Substitutions in a minibinder against a HEAT repeat domain-containing protein

The target was a HEAT repeat domain-containing protein, modelled with the sequence: MADHEFPENVLRALADEGNERALDRLADLADAGDRLDELSELLDEGSEQAGRLLTRRAVERRDLHELQRLSDAGSEDAGTELERLLGYGRRP

The starting minibinder had the sequence: PTDKEIIEMLMKELRELAKDISKERFVELLYRYADRFSNPAIQRMLRKMAERVSAASNNEETLRRLLKRVYKILQKFYKVNEMRERRQ

A model of the two together, with the target as the first chain:
């Protein structure tokens, strides 16, 4: 039964107290609501889930500028994906 | 100094802060370093975290968890800088 969700303000309060799961849950909610600005803010706060969700979206769209932005924001995965998309279309 | 070197300096100060943590010193440290970085993503992270620390409960356990989070984020930026250096 997954029908009891904590209110977002409760999750925010827990995240502000250092709860990493609450921070990542906020990222899930922002992604479900297509709230990309909030995902970016959660990434800045250290949400691993926000980074994964934003990277997945950028890869799906082949959005190289977004992958570069995410790499600059500390995402190793985004940097790897960016290199793959830029380098693997070129023959030696 | 490079952003990599500034990260090293900030991480050292965070370790010193952990020995006698206070919200005010934590917030001041984050804002002081934000302007030193050339990478605007690091600047934004530091300012956002300073806002979060400032709003947080003033208890040692919460402050230590937030300090650990900042430290972990800095380690990620450090690793990205190392990867870029290896490609040059």
């Amino acid at each position: 039964m997954a029908d009891h969700e904590f209110p977002e303000n409760v999750l925010r309060a827990l995240a502000d107290e250092g709860n990493e799961r609450a921070l990542d849950r906020l990222a899930d909610l922002a992604d479900a609501g297509d709230r990309l600005d909030e995902l970016s803010e959660l990434l800045d706060e250290g949400s691993e889930q926000a980074g994964r969700l934003l990277t997945r979206r950028a890869v799906e769209r082949r959005d190289l500028h977004e992958l570069q932005r995410l790499s600059d924001a500390g995402s190793e995965d985004a940097g790897t994906e960016l290199e793959r998309l830029l380098g693997y279309g070129r023959r030696p | 100094p490079t952003d990599k070197e500034i990260i090293e300096m900030l991480m050292k100060e965070l370790r010193e802060l952990a020995k006698d943590i206070s919200k005010e010193r934590f917030v001041e440290l984050l804002y002081r370093y934000a302007d030193r970085f050339s990478n605007p993503a690091i600047q934004r992270m530091l300012r956002k975290m300073a806002e979060r620390v400032s709003a947080a409960s003033n208890n040692e356990e919460t402050l230590r968890r937030l300090l650990k989070r900042v430290y972990k984020i800095l380690q990620k930026f450090y690793k990205v800088n190392e990867m870029r250096e290896r490609r040059q």

All structures and effects on binding described here were predicted by computation, and none was measured by experiment.

(1) The first variant carried K72N in helix 4 of the binder, where Lys72 formed a salt bridge with target Glu20. Applied to the starting design, the substitution was predicted to be about neutral for binding and was not kept. Asn72 made no stable contact with the target, which suggested that the salt bridge had contributed little.

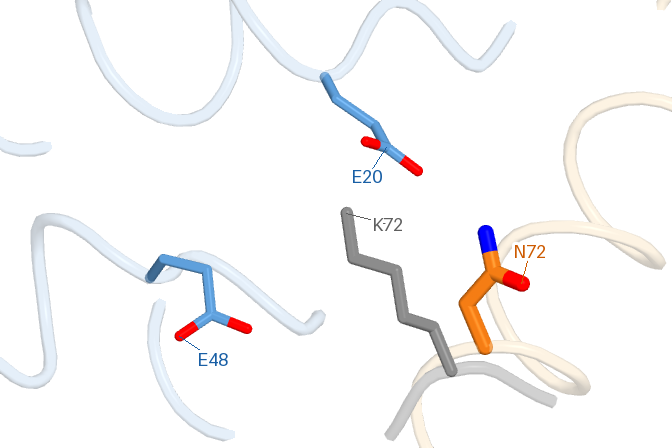
The K72N site with target Glu20 and Glu48, showing the old side chain in gray, the new one in orange and target residues in blue. These views use one predicted model apiece and draw its polar contacts as dashes; some don't hold up in repeat predictions, and the text doesn't count them.

(2) R44E reversed a charge in helix 3, where binder Arg44 formed a salt bridge with target Asp44 and lay near the like-charged target Arg69. The predicted change was a decrease in binding, and the variant was set aside. Binder Glu44 now placed a negative charge beside target Asp44, and binder Arg84 lost its hydrogen bond to target Ser71. Repulsion had probably replaced attraction, which a new bridge from binder Lys48 to target Asp44 did not offset.

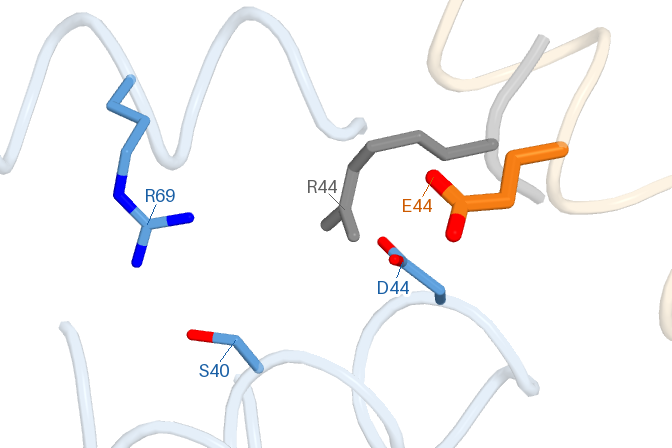
The R44E site with target Ser40, Asp44 and Arg69.

(3) R52V replaced binder Arg52 in helix 3, which packed against target Glu45, formed a salt bridge with it and sat close to target Arg12. Compared with the best design so far, the variant gave roughly equivalent predicted binding and was not retained. Val52 still rested against target Glu45, while binder Lys48 gained a salt bridge to that residue, possibly compensating for the lost charge.

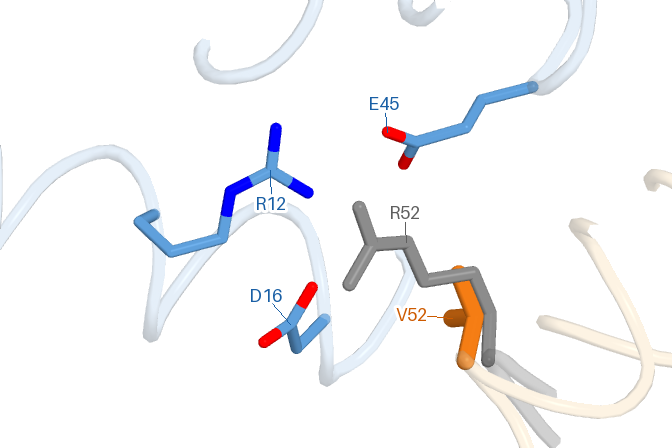
The R52V site with target Arg12, Asp16 and Glu45.

(4) R69Y altered helix 4, where binder Arg69 hydrogen-bonded to the backbone of target Ala15 and lay against target Gly18 and Leu23. Modelled binding was impaired, and the arginine stayed. Tyr69 contacted target Glu20, Leu23 and Gly46, with a hydrogen bond to the Gly46 backbone. These interactions apparently could not replace the arginine's reach to target Ala15, and contacts from binder Lys48, Met49 and Arg84 were lost as well.

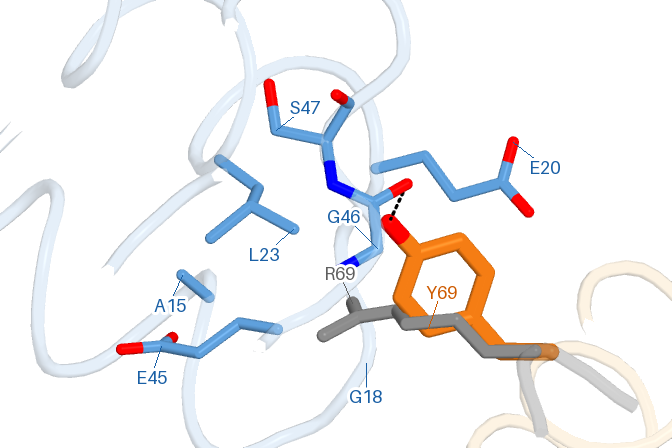
The R69Y site with target residues including Ala15, Gly18, Glu20, Leu23 and Gly46.

(5) R52E put an acid in place of binder Arg52, the salt-bridge partner of target Glu45. Applied to the best design so far, it was predicted to disfavor binding and was dropped. Glu52 still touched target Glu45 but brought a like charge close to both that residue and target Asp16. Since neutral valine had been tolerated, added repulsion was a likelier cause than loss of the arginine.

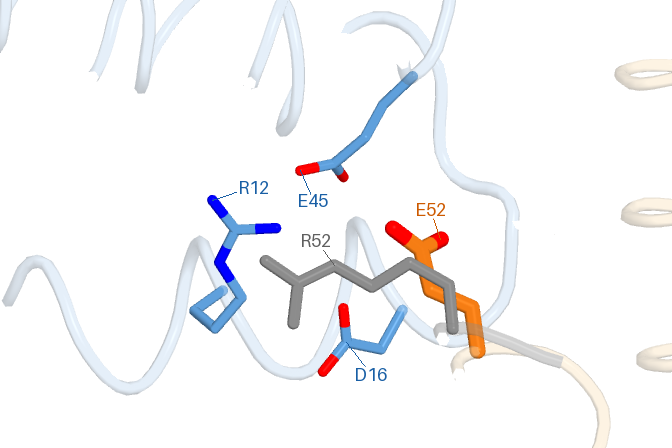
The R52E site with target Arg12, Asp16 and Glu45.

(6) R65G removed the side chain of binder Arg65 in helix 4, which hydrogen-bonded to the backbone of target Glu17 and covered target Gly18. The computed effect was a decrease in binding, so the substitution was not kept. Gly65 had no lasting contact with the target. Lost packing may have been responsible, as may glycine's tendency to destabilize a helix.

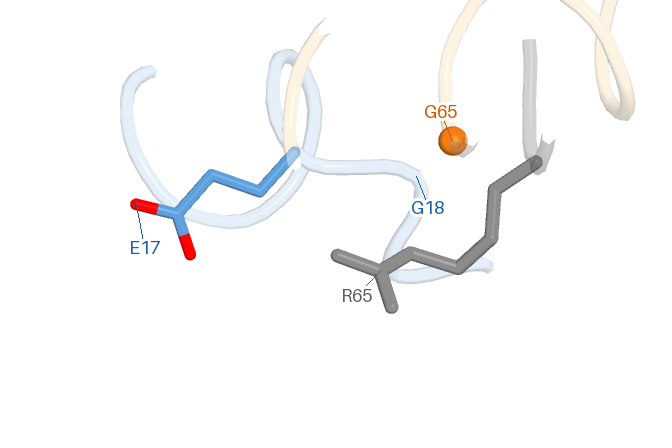
The R65G site with target Glu17 and Gly18.

(7) T62Y introduced an aromatic ring at binder Thr62, a helix 4 residue that lay against target Glu17. Compared with the best design so far, it produced much looser predicted binding and was discarded. The complex could not be modelled with confidence, so no new contacts could be assigned. Tyrosine may have been too bulky for the space that threonine occupied.

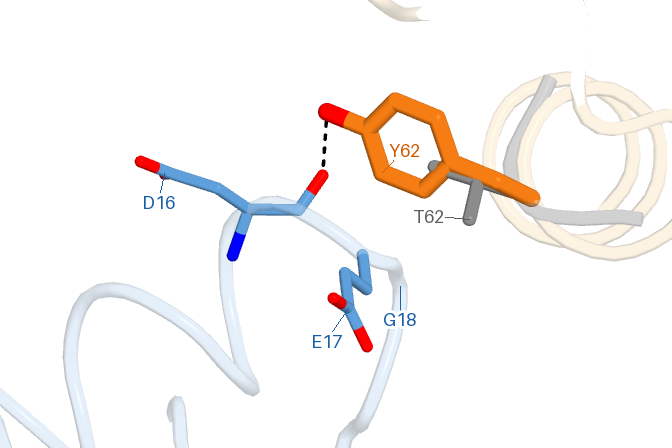
The T62Y site with target Asp16, Glu17 and Gly18.

(8) S57H changed binder Ser57, a loop residue with no stable target contact. Predicted binding was essentially preserved, and the serine stayed. His57 only grazed target Glu17, while binder Arg84 gained packing against target Asp72. The ring probably sat too far toward the edge of the interface to matter.

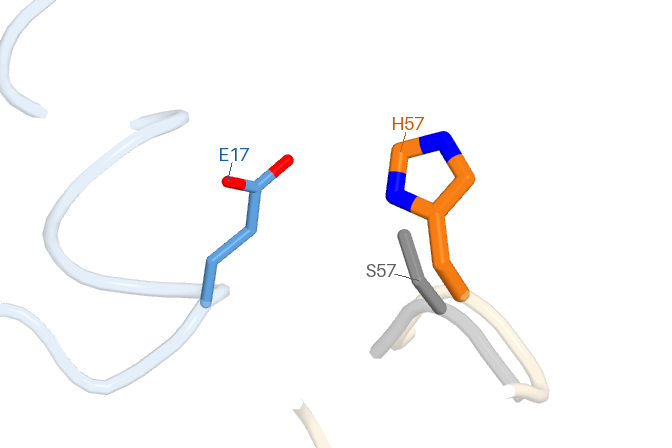
The S57H site with target Glu17.

(9) L66D replaced binder Leu66 in helix 4, which made only glancing contact with target Asp16 and Gly18. Applied to the best design so far, it was predicted to disfavor binding strongly and was rejected. No reliable bound arrangement emerged, leaving the cause uncertain. Aspartate may have been repelled by target Asp16 and Glu17, or the leucine may have supported the binder's own fold.

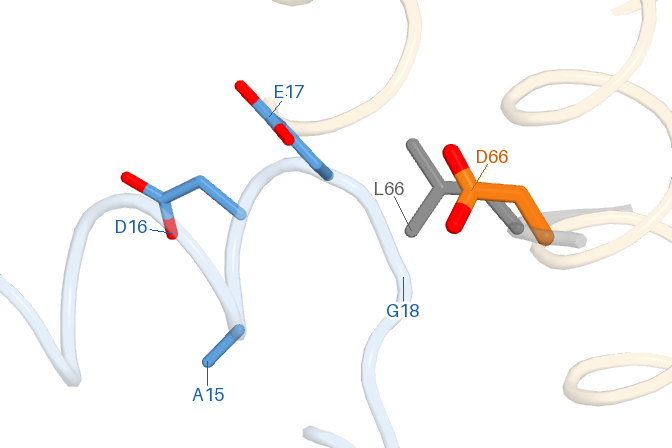
The L66D site with target Ala15, Asp16, Glu17 and Gly18.

(10) F77H exchanged one ring for another in helix 4, where binder Phe77 rested against target Ala73. The predicted change was an increase in binding, and this variant became the best design so far. His77 kept the packing and added a hydrogen bond to the backbone of target Ala73. The gain probably came from a ring that could both cover the surface and satisfy a polar backbone group.

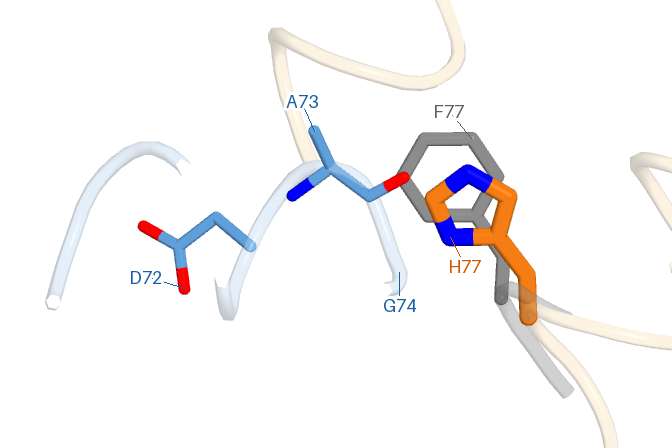
The F77H site with target Asp72, Ala73 and Gly74.

(11) K76G removed the side chain of binder Lys76 in helix 4, which formed a salt bridge with target Glu48 and lay against target Gly74. Compared with the F77H design, it produced much tighter predicted binding and was carried forward. Gly76 scarcely reached target Gly74, and binder Met49 and Arg52 stopped packing against target Glu45. However, binder Ser57 and Thr62 gained hydrogen bonds to target Glu17, and binder Arg44 no longer lay near target Arg69. Removing the long side chain may have let the binder settle differently, improving distant contacts.

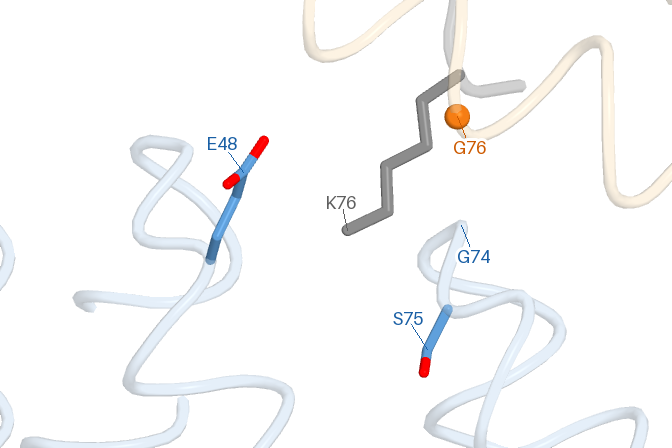
The K76G site with target Glu48, Gly74 and Ser75.

(12) K48E reversed the charge of binder Lys48 in helix 3, which at this stage formed salt bridges with target Glu41 and Glu45. Modelled binding was severely impaired, and the lysine stayed. The binder could not be placed confidently on the target. A plausible explanation was that a carboxylate facing these glutamates turned attraction into repulsion.

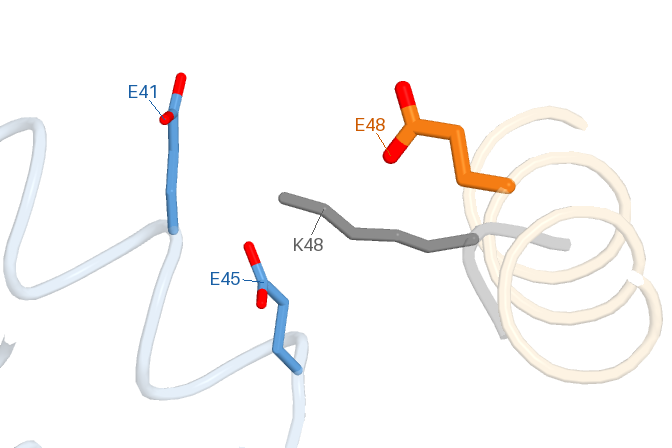
The K48E site with target Glu41 and Glu45.

(13) R65K substituted another long, basic side chain for binder Arg65, which contacted target Gly18 and the backbone of target Glu17. Applied to the best design so far, it was predicted to be about neutral and was not adopted. Lys65 kept the packing against target Gly18 without the backbone hydrogen bond, while binder Leu66 lost its own packing there. Taken with R65G, this suggested that a substantial side chain mattered more than the hydrogen bond.

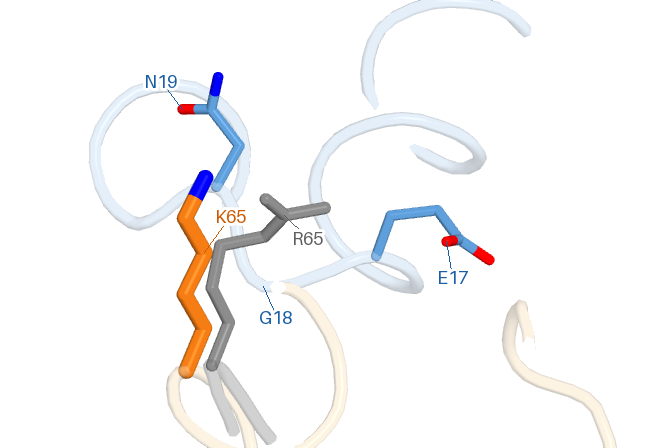
The R65K site with target Glu17, Gly18 and Asn19.

(14) R87N shortened binder Arg87, near the end of helix 4, which lay against target Glu83 and formed a salt bridge with it. No appreciable change in binding was computed, and the variant was not taken further. Asn87 hydrogen-bonded to the same glutamate, so a neutral polar contact appeared sufficient here.

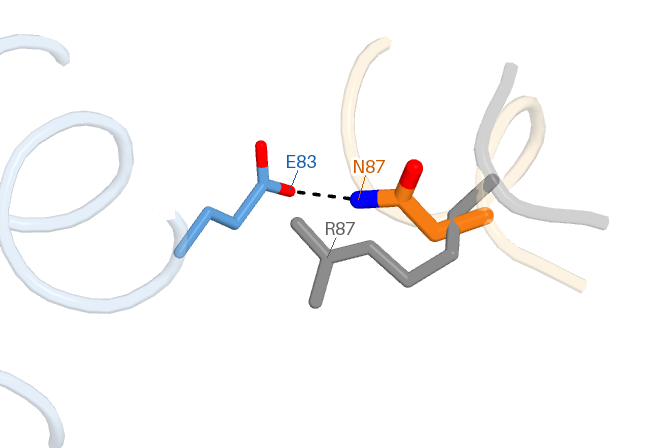
The R87N site with target Glu83.

(15) H77T replaced binder His77, which hydrogen-bonded to the backbone of target Ala73 and covered target Ala73 and Gly74. Compared with the best design so far, it produced much looser predicted binding, and the histidine was retained. Thr77 only brushed those residues. Among other shifts, binder Ser57 lost its backbone hydrogen bond to target Glu17, and binder Arg69 lost a salt bridge with target Glu20. Threonine was probably too short to replace the ring, with consequences for how the whole binder sat.

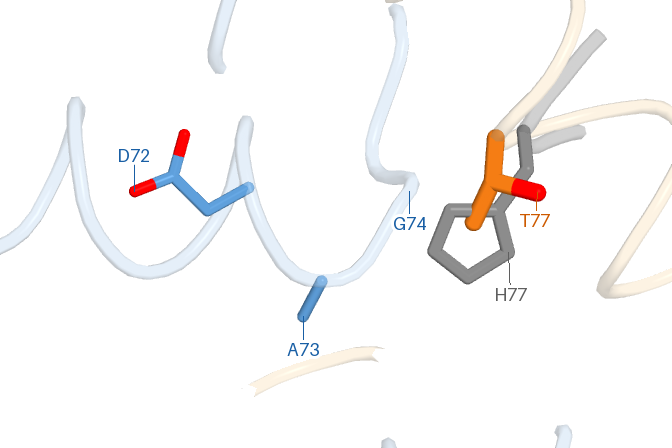
The H77T site with target Asp72, Ala73 and Gly74.

(16) R69H changed binder Arg69, which hydrogen-bonded to the backbone of target Ala15, packed against target Gly18, Glu20 and Leu23, and formed a salt bridge with that glutamate. Predicted binding was impaired, and the variant was set aside. His69 hydrogen-bonded instead to target Glu20 and the backbone of target Glu45, while binder Thr62 and His77 lost their hydrogen bonds to the target. As with tyrosine, a ring seemed unable to reproduce the reach and charge of arginine.

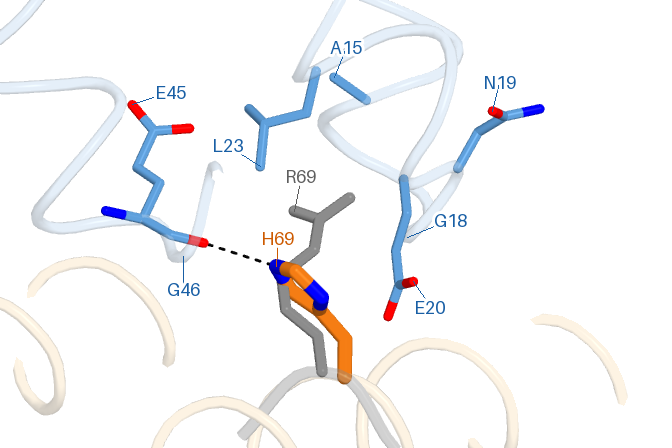
The R69H site with target residues including Ala15, Gly18, Glu20, Leu23 and Glu45.

(17) M45Q introduced an amide at binder Met45 in helix 3, which was only in marginal contact with target Asp44. Applied to the best design so far, it was predicted to favor binding and was carried forward. Gln45 packed against target Asp44 and hydrogen-bonded both to it and to the backbone of target Ala73, while binder Lys79 gained a salt bridge with target Glu76. Glutamine, similar to methionine in length, probably suited this polar patch because its amide could link two parts of the target.

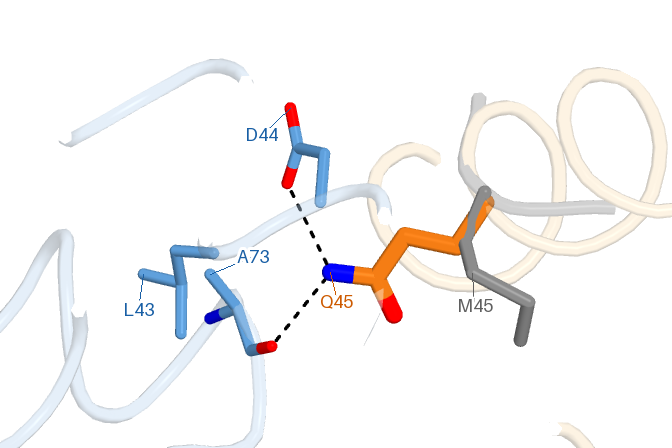
The M45Q site with target Leu43, Asp44 and Ala73.

(18) R65W placed a large aromatic side chain at binder Arg65, whose only contact by then was with target Gly18. Computed binding showed essentially no change, and the arginine stayed. Trp65 lay against the same glycine. Tolerance of both lysine and tryptophan, but not glycine, implied that this position needed bulk more than charge.

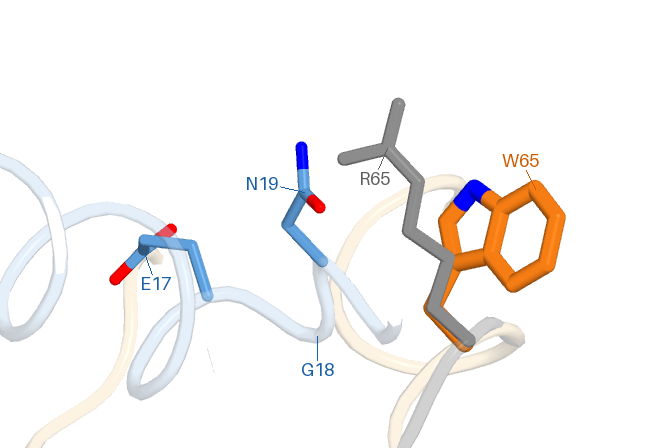
The R65W site with target Glu17, Gly18 and Asn19.

The best design overall combined F77H, K76G and M45Q. It had a confidently modelled interface and was predicted to bind far better than the starting design.

Its sequence was: PTDKEIIEMLMKELRELAKDISKERFVELLYRYADRFSNPAIQRQLRKMAERVSAASNNEETLRRLLKRVYKILQGHYKVNEMRERRQ

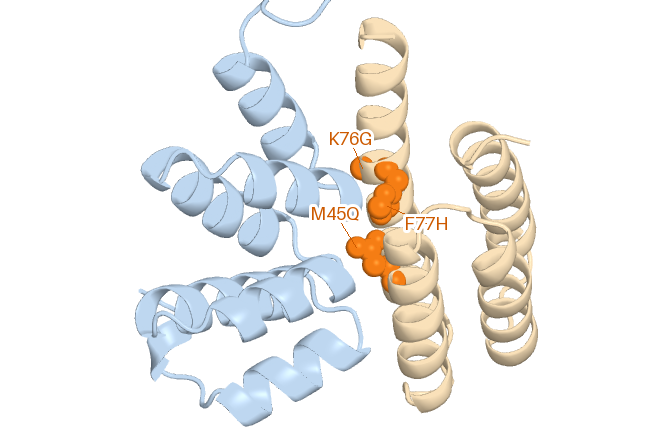
The whole final complex, with the target in pale blue, the binder in pale orange and side chains that differ from the start as orange spheres.

Taken together, the predictions favored a binder that met the target's acidic surface with basic or neutral polar side chains and hydrogen-bonded to its exposed backbone. In binder helix 3, they favored Arg44 opposite target Asp44, Lys48 beside target Glu41 and Glu45, and Gln45 spanning target Asp44 and Ala73. In helix 4, they favored the long, charged Arg69 reaching target Ala15 and Glu20, and the hydrogen-bonding ring of His77 over target Ala73 and Gly74. Glycine was preferred to lysine at binder position 76, whereas position 65 called for a side chain large enough to cover target Gly18. Binder Leu66 also packed there, and the small, polar Ser57 and Thr62 of the binder engaged target Glu17.

Not every salt bridge appeared necessary, since those at binder positions 52, 72 and 87 could each be given up with little predicted effect. The predictions argued against acidic residues at binder positions 44, 48, 52 and 66, a bulky ring at 62, glycine at 65, tyrosine or histidine at 69, and a short side chain such as threonine at 77.